User: The target is a transcriptional repressor from Cohnella, possibly just one domain of it, and the binder is a nanobody.

Target sequence: MDSRVHHAVDQLKSGGVRMTPQRYAILQFLMESHVHPKADDIYRALSPQYPSLSVATVYNNLKLFVDAGLVRELTYGDNSSRFDADLSDHYHAICTNCGTMVDFEHEPVREVEDAARKLTGFVVHGHRMEIYGLCPTCAKMQS

Starting nanobody, numbered sequentially along its chain: QVQLQESGGGLVQPGGSLRLSCAASGTGASLYNAGWYRQAPGKERELVASILGRGYIKYAESVEGRFTISRDNVKNTLYLQMNSLKPEDTAMYYCRDFSSQSWGQGTQVTVSS

Modelled complex:
């Protein structure tokens, strides 16, 4: 690991944020994650190593990281927040069975914006898109 | 490289006010994660105030309620409004960009009766 974790930690410490073992572990988990975990996912992953850790503590640290611009909070129609330490623009695929969220890069699908403009008369400022389906693991379970 | 230039220091009586500015220039200048430090003679440089990202702000206990940090992203300028100044605030004040870990050369603040 990786200069990204060290760079983020250095910025937080320079700004006077105390980097406790729990806070470090949460940040590291996010930056190493290939999925967009919820606070509960992070809690379940880390609680064996940190018996006094609570979901509230995990969420409070995530809010700090979001406020500091190190992490993005993603909220969709299910009212649950997921967290992403990759700040580049990308689309998301969500497994409807297990809830796994996976990033993929694609040029913006401008046709959706054009259709919205024509059909609604909106001055369109952009869009966000999610793809729903089954991840490879869940798909094999149903075949 | 990011280049930082502080200004606004000077001599002021106790209870007075000063506003420090830090102008950032050069490749990658942003001050998105940045802060003010100070160093009194014979002491180590200490954090005075920081601003991270969209507005996570922290102050040293000794200045909380008296100093206000702010940032103008259009001008790439960091500010420190210092009110109710005390002789203990006498120090060289430095701006720091946390992304690049760059420092300014400092501006002197002297508070004396």
């Amino acid at each position: 690991m990786d200069s990204r974790v060290h760079h983020a930690v250095d910025q937080l410490k320079s700004g006077g944020v105390r980097m406790t073992p729990q806070r470090y572990a949460i940040l590291q988990f996010l930056m190493e994650s290939h999925v967009h975990p919820k606070a509960d996912d992070i809690y379940r992953a880390l609680s064996p190593q940190y018996p006094s850790l609570s979901v509230a503590t995990v969420y409070n640290n995530l809010k700090l990281f979001v406020d500091a611009g190190l992490v993005r909070e993603l909220t969709y129609g299910d009212n649950s927040s997921r967290f992403d330490a990759d700040l580049s623009d990308h689309y998301h695929a969500i497994c409807t069975n297990c809830g796994t969220m996976v990033d993929f890069e694609h040029e913006p699908v401008r046709e959706v914006e054009d259709a919205a403009r024509k059909l609604t008369g909106f001055v369109v400022h952009g869009h966000r898109m999610e793809i729903y389906g089954l991840c490879p693991t869940c798909a094999k379970m149903q075949s | 490289q990011v280049q930082l230039q502080e200004s606004g220091g000077g001599l002021v009586q106790p209870g007075g006010s000063l506003r420090l500015s830090c102008a950032a220039s050069g490749t990658g200048a942003s001050l998105y994660n940045a802060g003010w430090y100070r160093q009194a003679p014979g002491k180590e440089r200490e954090l005075v105030a920081s601003i991270l990202g969209r507005g996570y702000i922290k102050y040293a206990e000794s200045v909380e309620g008296r100093f206000t940090i702010s940032r103008d992203n259009v001008k790439n300028t960091l500010y420190l409004q210092m009110n109710s100044l005390k002789p203990e605030d006498t120090a060289m004040y430095y701006c720091r960009d946390f992304s690049s870990q760059s420092w300014g050369q400092g501006t002197q603040v002297t508070v004396s009766s």

Where does it sit?

Reply: It covers the target's helical Gln11, Leu12 and Ser14, the loop from Gly15 to Val17, and helical Leu64, Asp67 and Ala68. All structures and binding effects here come from computation, not measurement. Each variant is compared with the template, the best design so far.

User: What happens with glycine in place of Arg96 and tyrosine in place of Phe98, both in CDR3?

Reply: Predicted binding is much weaker, with no reliable pose. Arg96 only grazes the target's Ser14, while Phe98 rests against Gln11, Ser14 and Gly15. Either change could be responsible.

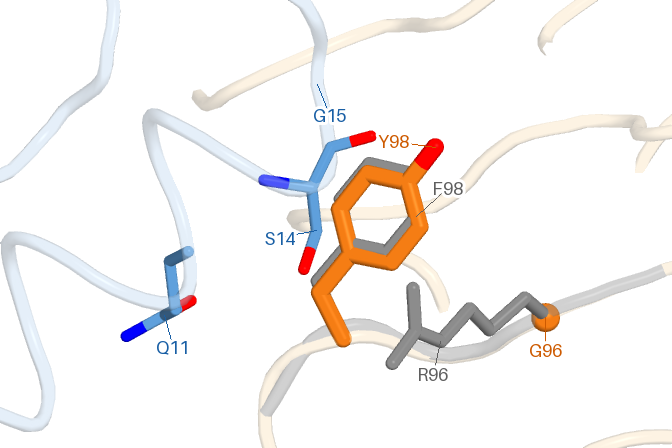
Tyr98 and Gly96, overlaid on the template's pose near Gln11, Ser14 and Gly15, with old side chains gray, new ones orange and target residues blue. Throughout, dashed lines are the polar contacts of just the one model drawn; the text follows the consensus of the predictions, so the two can differ.

User: And in CDR2, glutamate in place of Leu52 with leucine in place of Tyr56?

Reply: The pair is predicted to be very damaging, leaving the pose uncertain. Leu52 touches the target's Leu12 and Ala68, and Tyr56 covers Val17, Leu64 and Asp67. A charge and a smaller side chain probably suit this largely hydrophobic patch poorly.

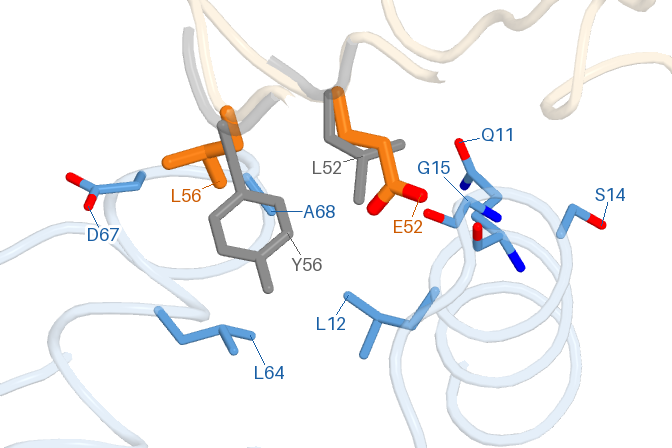
Glu52 and Leu56, overlaid near the target's Leu12, Leu64, Asp67 and Ala68.

User: What about valine in place of Tyr32 in CDR1, with asparagine in place of Phe98?

Reply: Predicted binding is greatly reduced, and no convincing complex emerges. Tyr32 only brushes the target's Gly69, so losing the Phe98 ring is the likelier cause.

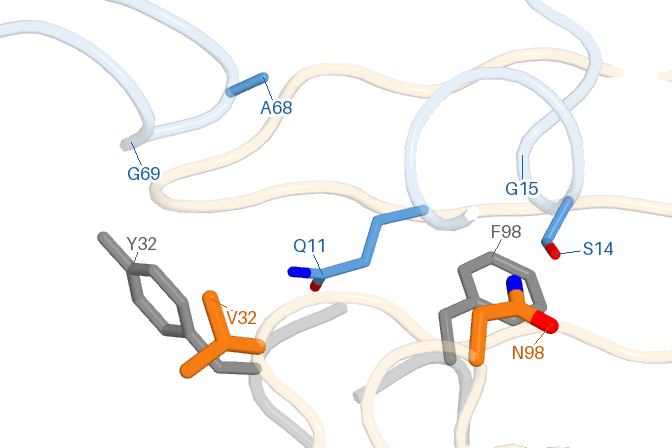
Val32 and Asn98, overlaid near the target's Gln11, Ser14, Gly15 and Gly69.

User: Glycine in place of Phe98 and leucine in place of Ser99?

Reply: Predicted binding is far weaker, without a dependable pose. Glycine has no side chain to cover the target's Gln11, Ser14 and Gly15, and leucine adds bulk where Ser99 lightly meets His7 and Gln11.

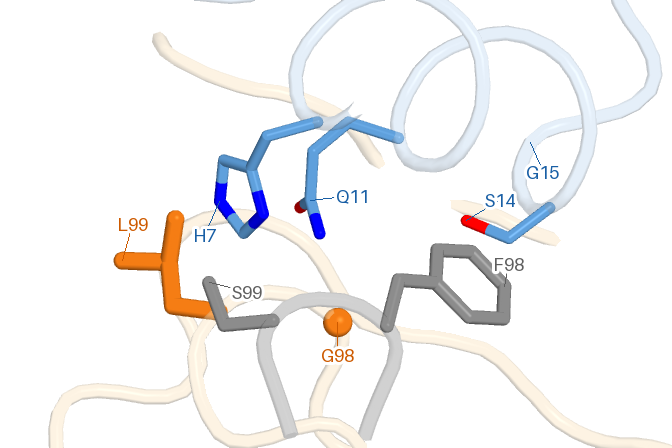
Gly98 and Leu99 near the target's His7, Gln11, Ser14 and Gly15.

User: How about leucine in place of Gly55 in CDR2, and aspartate in place of Phe98?

Reply: These changes are predicted to be severely damaging, and the placement is unresolved. Gly55 hardly contacts the target's Asp67. Aspartate may be costly because it puts a charge where a nonpolar ring lies against the target.

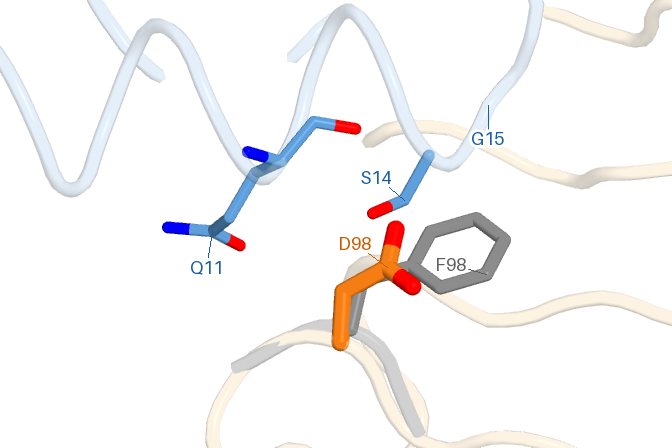
Asp98, overlaid near the target's Gln11, Ser14 and Gly15.

User: Asparagine in place of Lys58, in CDR2?

Reply: This is predicted to be tolerated, with binding about the same, so the template stays. Lysine's contact with the target's Gly16 gives way to a hydrogen bond to the Gly15 backbone. Leu52 gains contact with Gly15 and Phe98 a backbone bond to Gln11, but the binder's Gln101 loses its bond to Ser14. The exchanges seem to cancel.

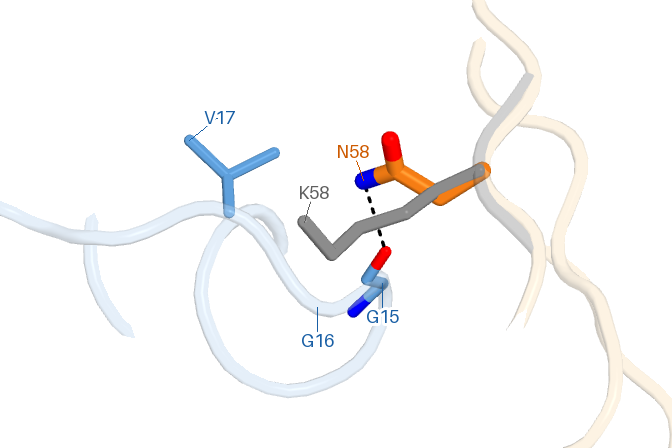
Asn58 near the target's Gly15, Gly16 and Val17, with the old binder overlaid on the new pose.

User: What does lysine in place of Arg96 do?

Reply: Predicted binding is stronger, and this becomes the template. Lysine hydrogen-bonds to the target's Ser14, which arginine only skims, so its slimmer tip may fit better. The pose also shifts: the binder's Asn33 bonds to the Ala68 backbone and Ser99 makes a backbone bond to His7, while Asn33, Leu52 and Tyr56 lose some packing.

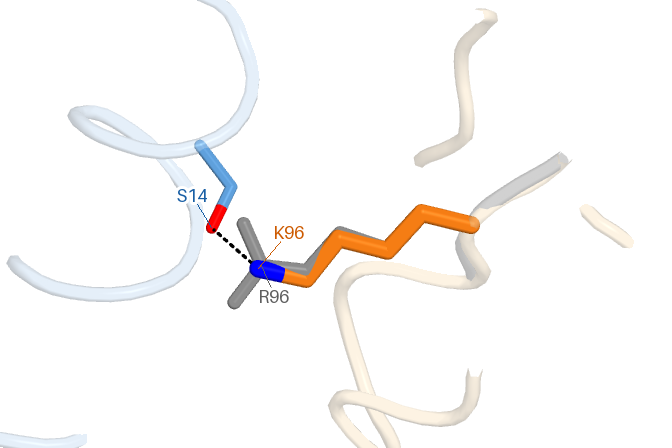
Lys96 beside the target's Ser14, with the old binder overlaid on the new pose.

User: Glycine in place of Ser50 and isoleucine in place of Leu52, both in CDR2?

Reply: Together they are predicted to be advantageous, and both enter the template. Position 50 gives up its hydrogen bond and packing with the target's Gly15, but Ile52 nestles against Leu12, Gly15 and Ala68, where leucine's contacts have become faint. Tyr56 gains a bond to the Gly16 backbone as Lys58 loses touch with that residue. Removing serine may make room for the branched isoleucine.

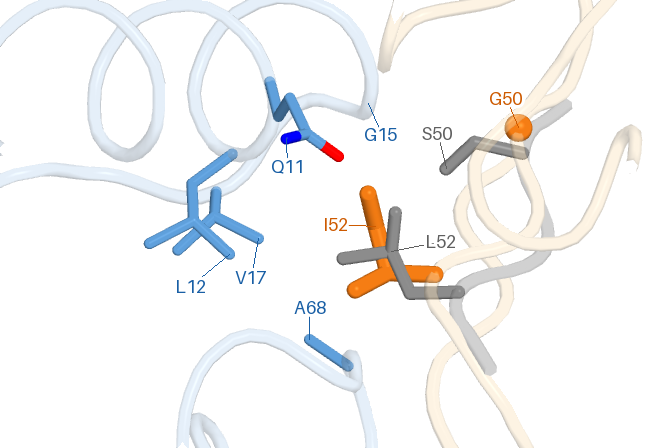
Gly50 and Ile52 near the target's Leu12, Gly15 and Ala68.

User: What about valine in place of Arg54, in CDR2, and asparagine in place of Tyr56?

Reply: Predicted binding is sharply reduced, with no trustworthy pose. In the template, Arg54 makes a backbone bond and a salt bridge with the target's Asp67, while Tyr56 bonds to Gly16 and lies against Val17 and Leu64. Valine cannot form the salt bridge, and asparagine is probably too short to replace the ring.

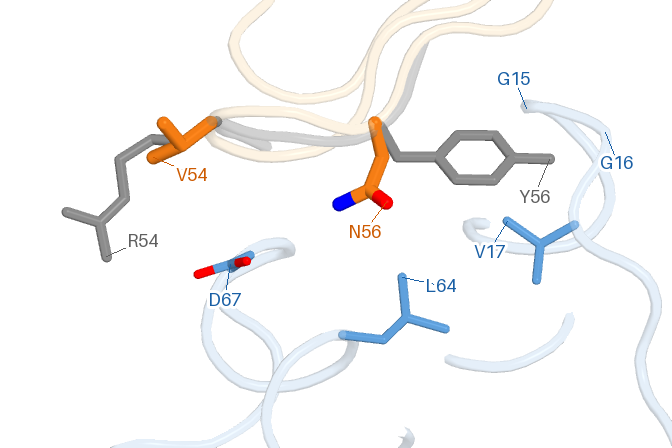
Val54 and Asn56, overlaid near the target's Gly16, Val17, Leu64 and Asp67.

User: Aspartate in place of Gly53 in CDR2, plus lysine in place of Ser99?

Reply: The combination is predicted to be highly damaging, and no clear pose forms. Gly53 sits close to the target's Asp67 and Ala68, where aspartate could bring crowding and charge repulsion. Lysine might also disturb Ser99's backbone bond to His7.

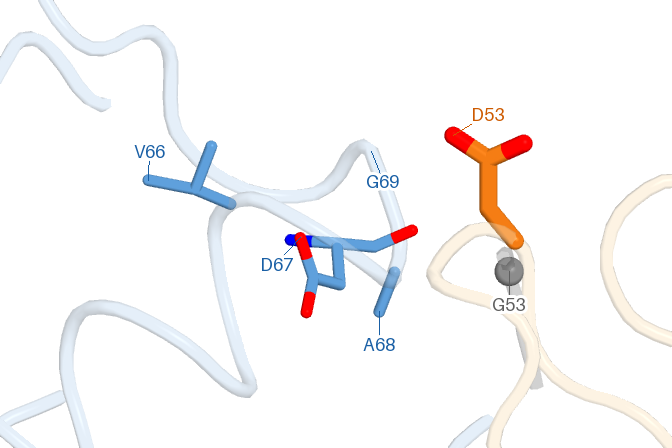
Asp53, overlaid near the target's Asp67 and Ala68.

User: Arginine in place of Lys96, with tyrosine in place of Phe98?

Reply: Predicted binding is weaker. Tyr98 keeps the ring's contacts and adds a hydrogen bond to the target's Ser14 backbone, but Arg96 loses lysine's bond to Ser14. Elsewhere, Tyr56 and Lys58 gain contact with Gly16, while Leu47 leaves Gly15 and Arg54 loses its backbone bond to Asp67. Undoing the earlier lysine change may account for the decline.

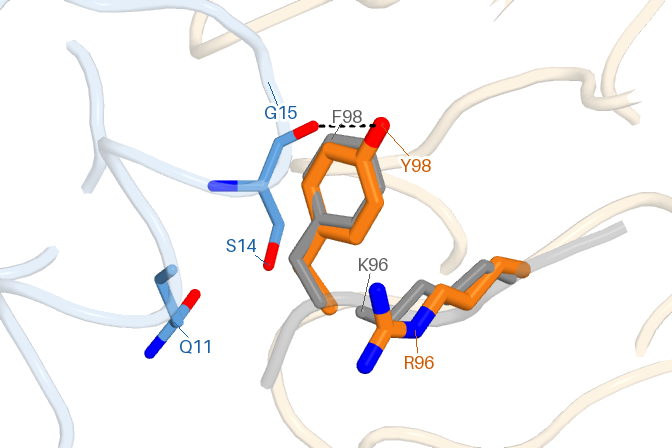
Arg96 and Tyr98 near the target's Gln11, Ser14 and Gly15.

User: And leucine in place of Ile52, with tryptophan in place of Phe98?

Reply: Predicted binding is much weaker, and the pose is unsettled. Ile52 meets the target's Leu12, Gly15 and Ala68, and Phe98 meets Gln11, Ser14 and Gly15. Earlier templates accommodate leucine, so tryptophan's bulk is the stronger suspect, though those templates also have Ser50.

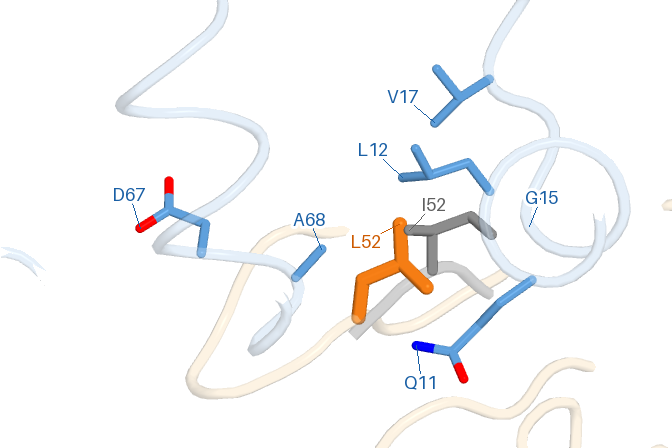
Leu52 near the target's Leu12, Gly15 and Ala68.

User: Isoleucine in place of Asn33 in CDR1, and glycine in place of Ser99?

Reply: Predicted binding is heavily reduced, with no credible placement. Isoleucine's side chain cannot reproduce Asn33's hydrogen bonds to the target's Gln11 and the Ala68 backbone. Glycine may also loosen the backbone that bonds to His7.

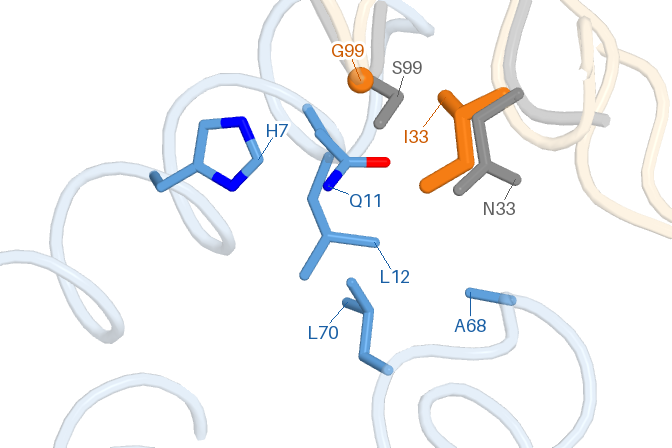
Ile33 and Gly99, overlaid near the target's His7, Gln11 and Ala68.

User: What about glutamine in place of Phe98 alone?

Reply: It is predicted to be very damaging, leaving no well-defined complex. Here the loss belongs to position 98. A flexible polar chain apparently cannot replace a flat ring over the target's Gln11, Ser14 and Gly15, where glycine leaves the backbone exposed.

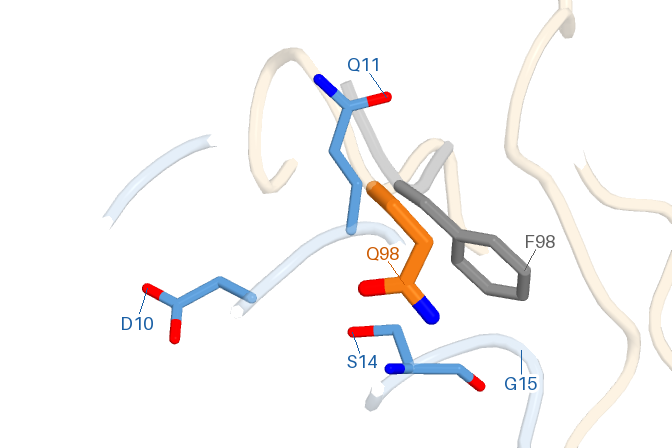
Gln98, overlaid near the target's Gln11, Ser14 and Gly15.

User: Glutamine in place of Arg54 and histidine in place of Gly55?

Reply: Predicted binding is improved, and both changes are kept. Gln54 gives up the salt bridge to the target's Asp67 but retains a backbone bond. Where Gly55 has no lasting contact, His55 leans against Asp67 and hydrogen-bonds to it through backbone and side chain. That plausibly outweighs losing the salt bridge and Leu47's contact with Gly15.

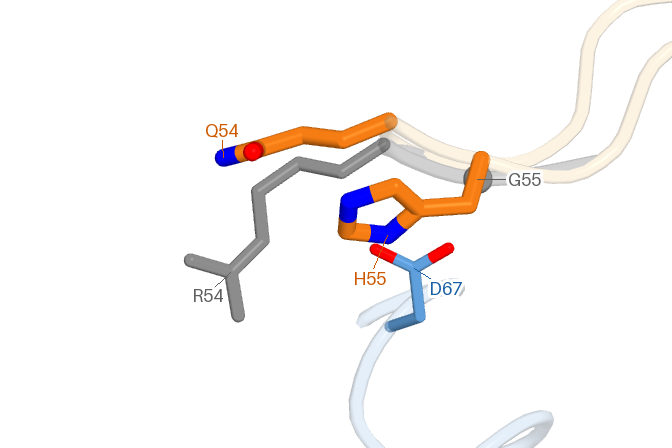
Gln54 and His55 beside the target's Asp67.

User: Which design is best overall?

Reply: That last variant, carrying Gly50, Ile52, Gln54, His55 and Lys96. Its predicted binding is far stronger than the starting design's, though confidence in the interface is only moderate.

Final sequence: QVQLQESGGGLVQPGGSLRLSCAASGTGASLYNAGWYRQAPGKERELVAGIIGQHYIKYAESVEGRFTISRDNVKNTLYLQMNSLKPEDTAMYYCKDFSSQSWGQGTQVTVSS

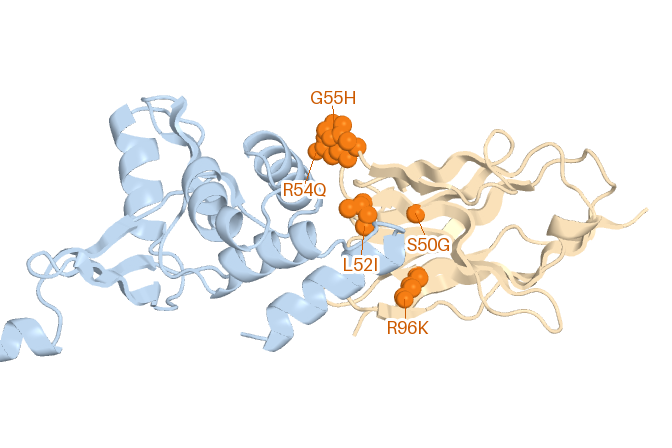
The final complex, with the target pale blue, the binder pale orange and side chains that differ from the start as orange spheres.

User: What does this target want from a binder?

Reply: The predictions favor phenylalanine at binder position 98, over the target's Gln11, Ser14 and Gly15. They favor Ile52, paired with Gly50, against Leu12 and Ala68, and the Tyr56 ring across Val17 and Leu64. Around that core, hydrogen-bonding side chains fit: Lys96, Tyr37 and Gln101 toward Ser14, Asn33 toward Gln11 and Ala68, and His55, paired with Gln54, toward Asp67, where a salt bridge appears dispensable.

They argue most clearly against replacing the ring at 98 with a polar chain. From paired changes only, they also discourage glycine or tryptophan there, acids at 52 or 53, smaller side chains at 56 and a nonpolar residue at 33.